# Reading an antibody interface on flowering-promoting factor 1-like protein 2

The binder covers a surface made of one helix, part of a strand and neighboring loops, where aromatic and aliphatic side chains mix with polar ones. This surface belongs to flowering-promoting factor 1-like protein 2 from malvids, and the sequence shown may be just one domain of it. The binder is an antibody Fv. All structures here are models, so every effect on binding is a prediction rather than a measurement.

Target: MSTRRSKVLVYLPTNQVISSYSVLEQILKGLGWERYSGVPDLLQYHKHSSNDLISLPRDFSRFNSVYMYDIVVKNPNVFHVRDM

Starting design: VH: QVQLKQSGPGLVQPGGSLSITCTVSGFSLDKFSIHWVRQSPGKGLEWLGVISPNGNRDYNTPFTSRLSINKDNSKSQVFFKMNSLQSNDTAIYYCARKIELSLLKQPYWGQGTLVTVSA VL: DIQMTQSPVILSVSPGERVSFSCRASQSVNYRVHWYQQRTNGSPRLLIKYVFFRASGIPSRFSGSGSGTDFTLSINSVESEDIADYYCQQKYSSSLTFGAGTKLELK

This is the structural model for those sequences.
Amino acid sequence: MSTRRSKVLVYLPTNQVISSYSVLEQILKGLGWERYSGVPDLLQYHKHSSNDLISLPRDFSRFNSVYMYDIVVKNPNVFHVRDM
Amino acid sequence: QVQLKQSGPGLVQPGGSLSITCTVSGFSLDKFSIHWVRQSPGKGLEWLGVISPNGNRDYNTPFTSRLSINKDNSKSQVFFKMNSLQSNDTAIYYCARKIELSLLKQPYWGQGTLVTVSA
Amino acid sequence: DIQMTQSPVILSVSPGERVSFSCRASQSVNYRVHWYQQRTNGSPRLLIKYVFFRASGIPSRFSGSGSGTDFTLSINSVESEDIADYYCQQKYSSSLTFGAGTKLELK
Repeated sequence: MSTRRSKVLVYLPTNQVISSYSVLEQILKGLGWERYSGVPDLLQYHKHSSNDLISLPRDFSRFNSVYMYDIVVKNPNVFHVRDM
Repeated sequence: QVQLKQSGPGLVQPGGSLSITCTVSGFSLDKFSIHWVRQSPGKGLEWLGVISPNGNRDYNTPFTSRLSINKDNSKSQVFFKMNSLQSNDTAIYYCARKIELSLLKQPYWGQGTLVTVSA
Repeated sequence: DIQMTQSPVILSVSPGERVSFSCRASQSVNYRVHWYQQRTNGSPRLLIKYVFFRASGIPSRFSGSGSGTDFTLSINSVESEDIADYYCQQKYSSSLTFGAGTKLELK
């Protein structure tokens, strides 16, 4: 019987595990992302220089690996998804 | 109920222009992106471009010189225009709504517009 | 530009068989691979996002795997409603590229 593994998002410049949306938001704002008021049920960010939109569940407990990979691909060489 | 309705099929002469209107209902264009995709017998599916809620546009590189996507939020309409069509531009053209590519929800698709470029 | 090469062009199988669809990128695409299904006269349907993740409403018989340049879509027990064309997709920079597709048909 295999054990279930959780994934975490890591900010590479500091090797910091993203433990909350407060931490993630500070990093995203430093990367040029801004809060976006789109759909009320989502936490969203956009960049002025692109069409990219990051859309997250409002509750961090629902922040799973698909959202982590989305953040990785939209911020090249900045984040990494790792097993806990 | 989310719907995207496209203007009807078109016959275009070589070198001519294509215009398709995608009229949306059940959601607001200031909150959702609209993508354009086509399907042709020779190339299968091709992504053409997107217009974001804030009006930013991103076009697939081969089409940047001849594609224009615009919208009117108050009329719930997105306008797709492509110039200089040739026979290999014959395809079914779709508009589609996505919130974000990271979400696992299915896109909502228009019914498609068959465009034929006659020799 | 990144090319996506799908193989085979056609898969012919009996219901209940396991099938695999191959997609190869001309360079590494860092999880930016999605799989789409398109039935005759239907709109494209997202099956798998970011290599691994089934879209909402996609049956568990569909799965995705791969890394780097080599990616696979699998159906562990084909059903008659799975008859369709299957496309892999990637996005790099400002371009999206689909593979040419693989047709799944029943014997």

Binder residues carry HC for the heavy chain or LC for the light chain, and residues without a prefix are the target's. Numbering runs sequentially along each chain. Each mutant is made from the best design so far and compared with it.

## 1. What does HC S52->W do in CDR-H2?

Predicted affinity falls, and the starting design stays. The serine lies against target N51 and hydrogen-bonds to it. Tryptophan trades that hydroxyl for a bulky ring, which may fit poorly in these surroundings, though the mutant's pose is too uncertain to tell.

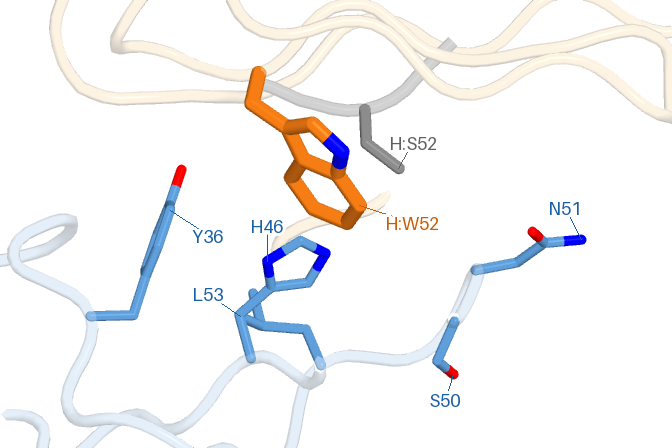
HC S52->W near target Y36, N51 and L53, with the old side chain gray, the new one orange and target residues blue. Here and below, any dashes link polar atoms that lie close in one sampled model; a bond that most other predictions lack is treated as absent in the text.

## 2. How does HC S102->D / LC F53->Q fare?

The pair brings a large predicted loss and is dropped. HC S102 in CDR-H3 has no lasting contact, whereas LC F53 in CDR-L2 covers S65, V66 and Y69 on the target helix. No reliable pose emerges. Losing the aromatic cover is a plausible cause, but the added charge could also matter.

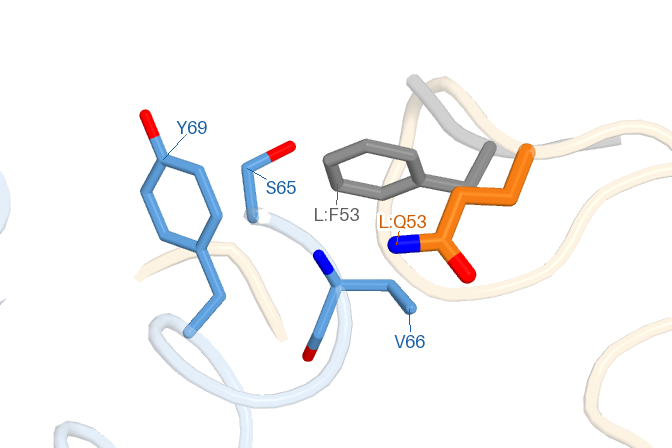
LC F53->Q laid onto the earlier design's pose, beside target S65, V66 and Y69.

## 3. What follows from HC L104->G in CDR-H3?

This replacement is predicted to be strongly deleterious, so leucine stays. It rests against target V66, a natural nonpolar partner, and the glycine mutant cannot be placed with confidence. Glycine removes the side chain and loosens the backbone, and either effect could explain the loss.

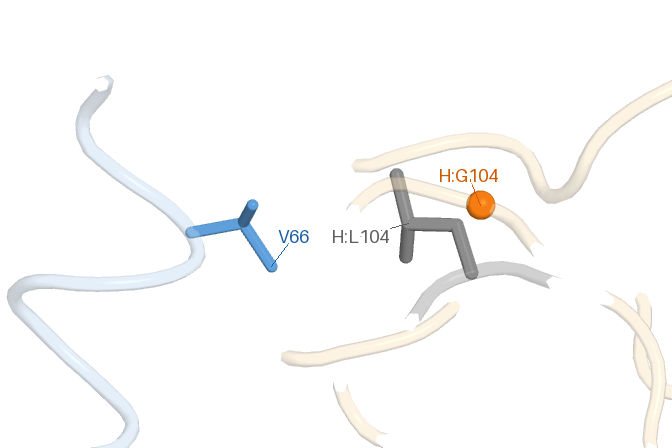
HC L104->G laid onto the earlier design's pose, beside target V66.

## 4. What about HC P53->N / LC Y50->V?

The mutant is far inferior by the score and is discarded. HC P53 in CDR-H2 contacts target Y36. LC Y50 in CDR-L2 spans Y69, D70 and V73 and hydrogen-bonds to D70. Valine offers neither that reach nor a hydroxyl, but with two replacements and no dependable pose, the blame cannot be assigned.

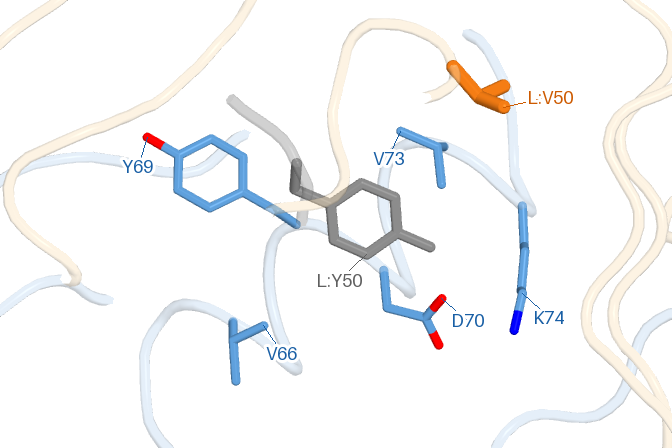
LC Y50->V laid onto the earlier design's pose, near target Y69, D70 and V73.

## 5. What happens with HC P53->F?

Predicted affinity rises, and this becomes the best design so far. Proline reaches only target Y36, while phenylalanine contacts both Y36 and L53. The larger ring probably buries more of this nonpolar patch. The gain comes even though HC E100 loses its packing against L53 and LC Y50 its packing against Y69.

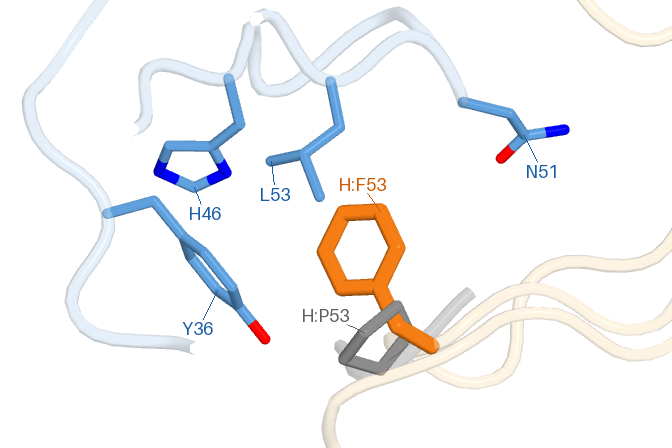
HC P53->F among target Y36, H46, N51 and L53.

## 6. Where does HC L101->N / HC S102->P / LC Y50->F / LC F53->G lead?

It leads to a steep fall in predicted affinity and is not kept. The two CDR-H3 residues only graze target Y67. On the light chain, the replacements remove the hydroxyl that bonds to D70 and the ring covering S65, V66 and Y69. Those look costlier, although proline could also reshape CDR-H3, and the pose is unresolved.

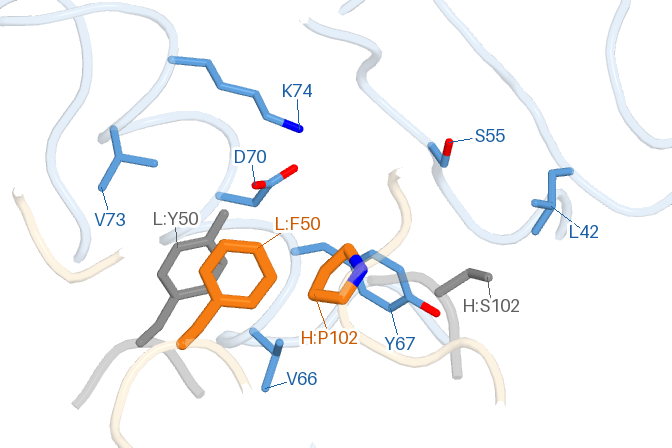
LC Y50->F and HC S102->P, with target residues including Y67, D70 and V73.

## 7. Does LC S93->T in CDR-L3 make a difference?

It is predicted to be neutral, and serine is retained. The serine just brushes target S50 and D52, and threonine makes no persistent contact. This position seems too peripheral for an extra methyl group to matter.

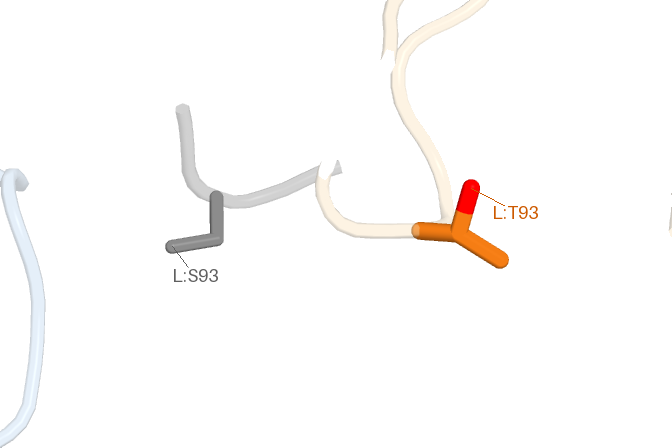
LC S93->T with the old binder laid onto the new pose, and no target residue close enough to draw.

## 8. What comes of HC E100->D / HC S102->L?

The pair is predicted to be harmless, but with no gain it is left behind. In CDR-H3, the shorter aspartate gives up glutamate's hydrogen bond to target S55. Leucine skims L42 and Y67, where serine skims only Y67. Elsewhere, LC Y50 regains Y69 and HC F32 loses V39. These shifts may cancel, or each may count for little.

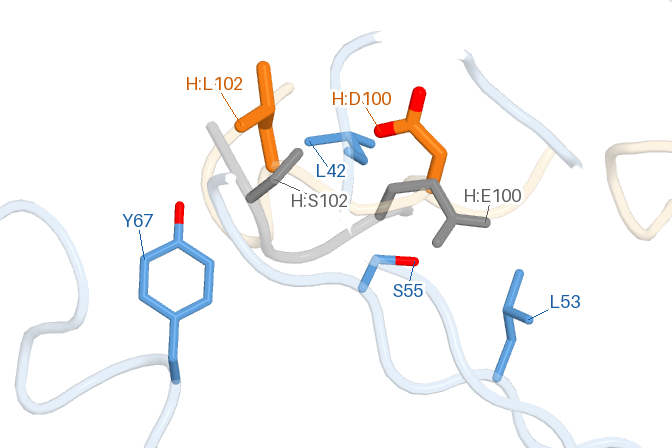
HC E100->D / HC S102->L near target L42, L53, S55 and Y67.

## 9. How does HC L104->I / LC Y50->Q compare?

It is far inferior by the score, so the best design so far stands. Isoleucine moves the branch point of the side chain facing target V66. Glutamine can still donate a hydrogen bond, but lacks tyrosine's flat face against D70 and V73. Either could upset the fit to the helix, and modeling yields no trustworthy arrangement.

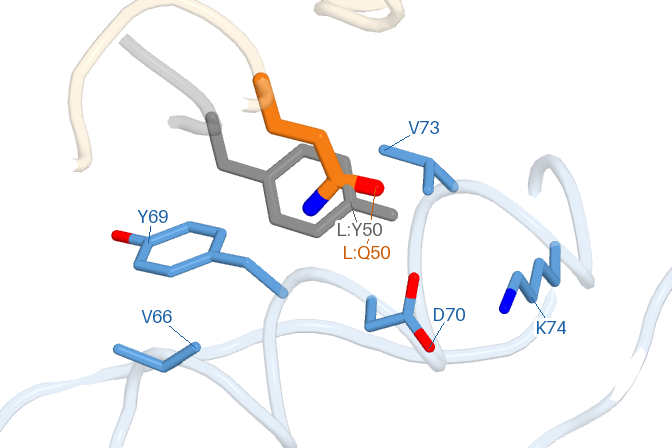
LC Y50->Q near target V66, D70 and V73.

## 10. What is the effect of HC K31->R in CDR-H1?

Predicted affinity holds level, and lysine stays. Both residues lie against target G38 and hydrogen-bond to its backbone. One long, positive side chain apparently serves as well as the other.

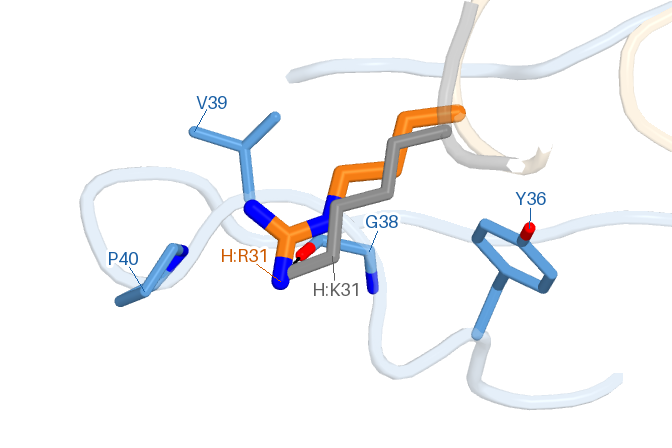
HC K31->R beside target Y36, G38, V39 and P40.

## 11. What does HC L103->I / LC Y31->L / LC Y50->D / LC F53->D bring?

It brings a large predicted loss, with no credible pose, and is set aside. HC L103 only grazes target Y67, but the three light-chain rings, including LC Y31 in CDR-L1 against Y69, cover much of the helix. All three disappear. Aspartates would plausibly be unwelcome beside nonpolar residues and the negative D70, though no replacement is isolated here.

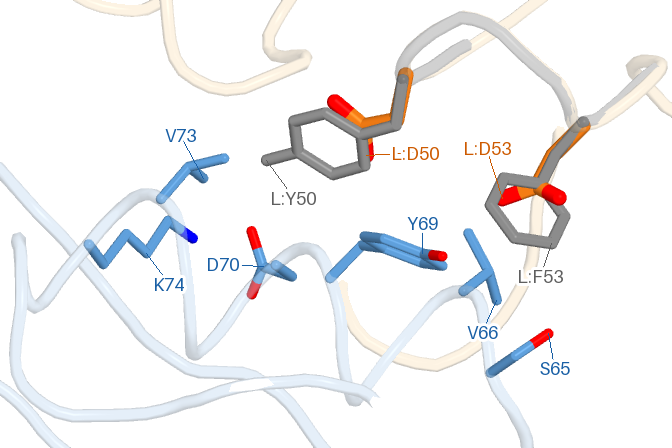
LC Y50->D / LC F53->D laid onto the earlier design's pose, near target V66, Y69, D70 and V73.

## 12. And HC I34->V / HC S52->W / HC D58->S / HC E100->D?

This set is predicted to be beneficial, and all four replacements are carried forward. HC position 34 makes no regular contact either way, and HC position 58 still just brushes target N51. Tryptophan lies against N51 without serine's hydrogen bond, while HC N54 gains one to that residue. HC D100 gives up the bond to S55 and lightly touches L53.

The same tryptophan is a predicted loss in mutant 1, so its effect may depend on its neighbors, now including HC F53. The other replacements could also be outweighing its cost.

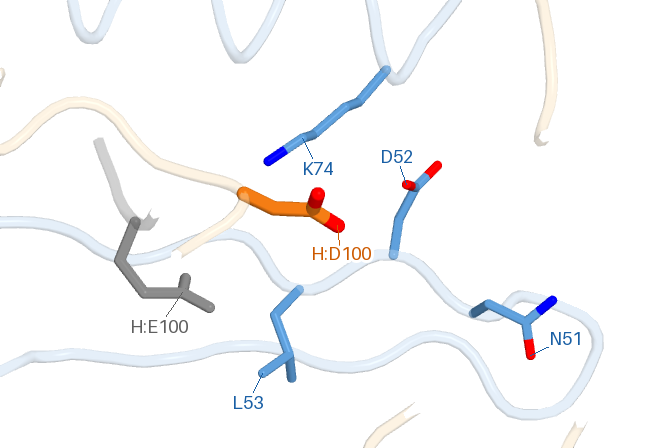
HC E100->D with the old binder laid onto the new pose, near target N51, D52, L53 and K74.

## 13. What results from HC F53->Y / LC S94->N?

The mutant is superior by the score and becomes the best design so far. Tyrosine keeps phenylalanine's contacts with target Y36 and L53 but loses one with H46. In CDR-L3, asparagine turns a glancing contact with N51 into a hydrogen bond. Pairing two amides is an appealing explanation, but the replacements are not tested separately.

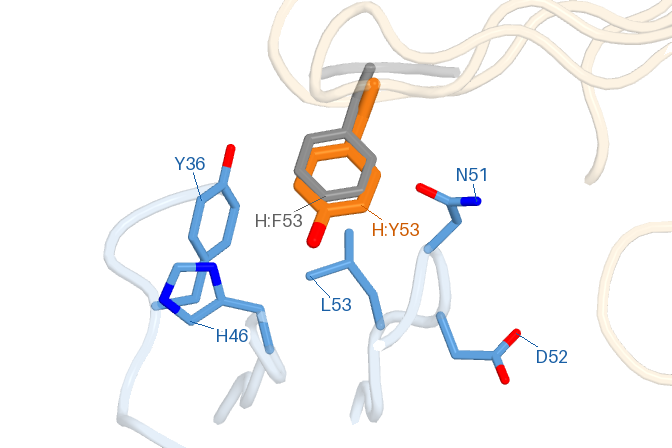
HC F53->Y among target Y36, H46, N51 and L53.

## 14. How does HC K31->N / HC N56->S / LC Y50->R / LC F53->H turn out?

Predicted affinity falls sharply, and nothing is kept. The heavy-chain replacements shorten residues that hydrogen-bond to the target's G38 backbone and to N51. The light-chain ones put more polar groups against the helix. Arginine could in principle pair with D70, but the model settles on no convincing pose, and the cause remains open.

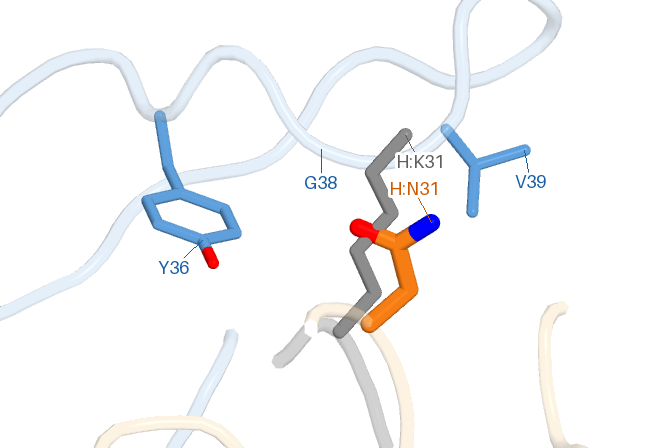
HC K31->N laid onto the earlier design's pose, near target Y36, G38 and V39.

## 15. What changes with HC K31->Y?

The replacement is predicted to be harmful, so lysine remains. Tyrosine spreads over target Y36, G38 and V39 but loses the hydrogen bond to the G38 backbone. Since arginine keeps that bond at no predicted cost, the bond or the positive charge seems to be worth more than wider contact.

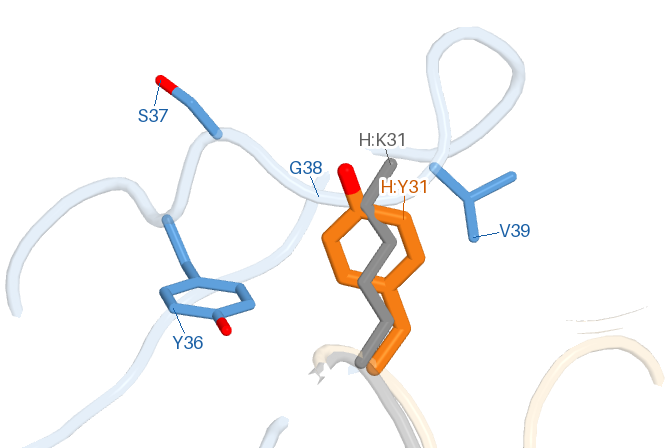
HC K31->Y beside target Y36, S37, G38 and V39.

## 16. What about HC W52->Y / HC Y53->E / HC N54->S / LC R32->H?

The result is a large predicted loss, and the mutant is rejected. Three replacements rework CDR-H2, which meets target N51, Y36 and L53, and the fourth alters the CDR-L1 residue lying against V73. Glutamate seems a poor match for the nonpolar patch, but without a dependable pose it is only one suspect.

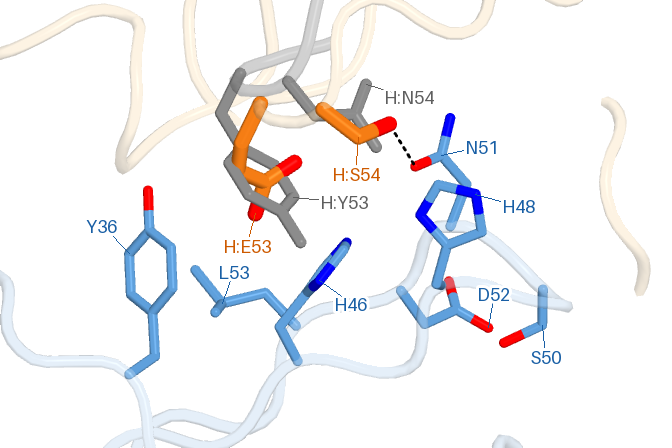
HC Y53->E / HC N54->S near target Y36, N51, D52 and L53.

## The resulting design

Mutant 13 is the best overall. It is far superior to the start by the score, and its predicted interface is moderately confident. It carries HC I34->V / HC S52->W / HC P53->Y / HC D58->S / HC E100->D / LC S94->N.

Final design: VH: QVQLKQSGPGLVQPGGSLSITCTVSGFSLDKFSVHWVRQSPGKGLEWLGVIWYNGNRSYNTPFTSRLSINKDNSKSQVFFKMNSLQSNDTAIYYCARKIDLSLLKQPYWGQGTLVTVSA VL: DIQMTQSPVILSVSPGERVSFSCRASQSVNYRVHWYQQRTNGSPRLLIKYVFFRASGIPSRFSGSGSGTDFTLSINSVESEDIADYYCQQKYSNSLTFGAGTKLELK

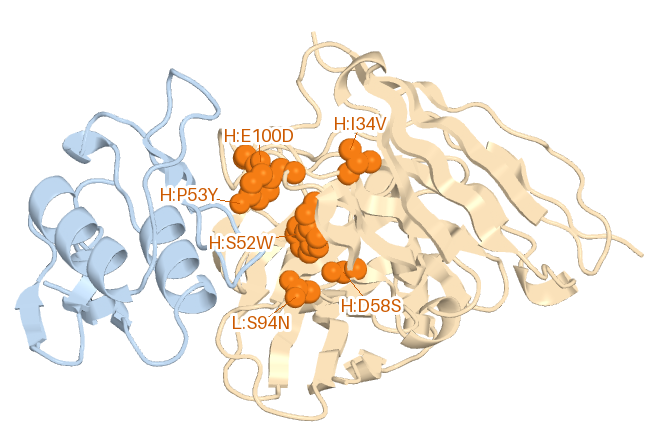
The whole final complex, with the target pale blue, the binder pale orange and side chains that differ from the start as orange spheres.

## What this target wants from a binder

On the helix, the predictions favor aromatic and aliphatic cover: LC Y31, LC Y50 and LC F53 around target Y69, a hydroxyl on LC Y50 for D70, and HC L103 and HC L104 against V66. Every mutant altering LC Y50 or LC F53 suffers a large predicted loss, though always alongside other replacements.

On the loops, they favor an aromatic ring at HC position 53 over Y36 and L53, and lysine or arginine at HC position 31 by the G38 backbone. In the final model, HC N54, HC N56 and LC N94 hydrogen-bond to N51, HC W52 lies against it, and LC K91 forms a salt bridge with D52.

The predictions argue against stripping the light-chain rings, cutting HC L104 down to glycine, putting tyrosine at HC position 31, or adding HC W52 alone to the starting design.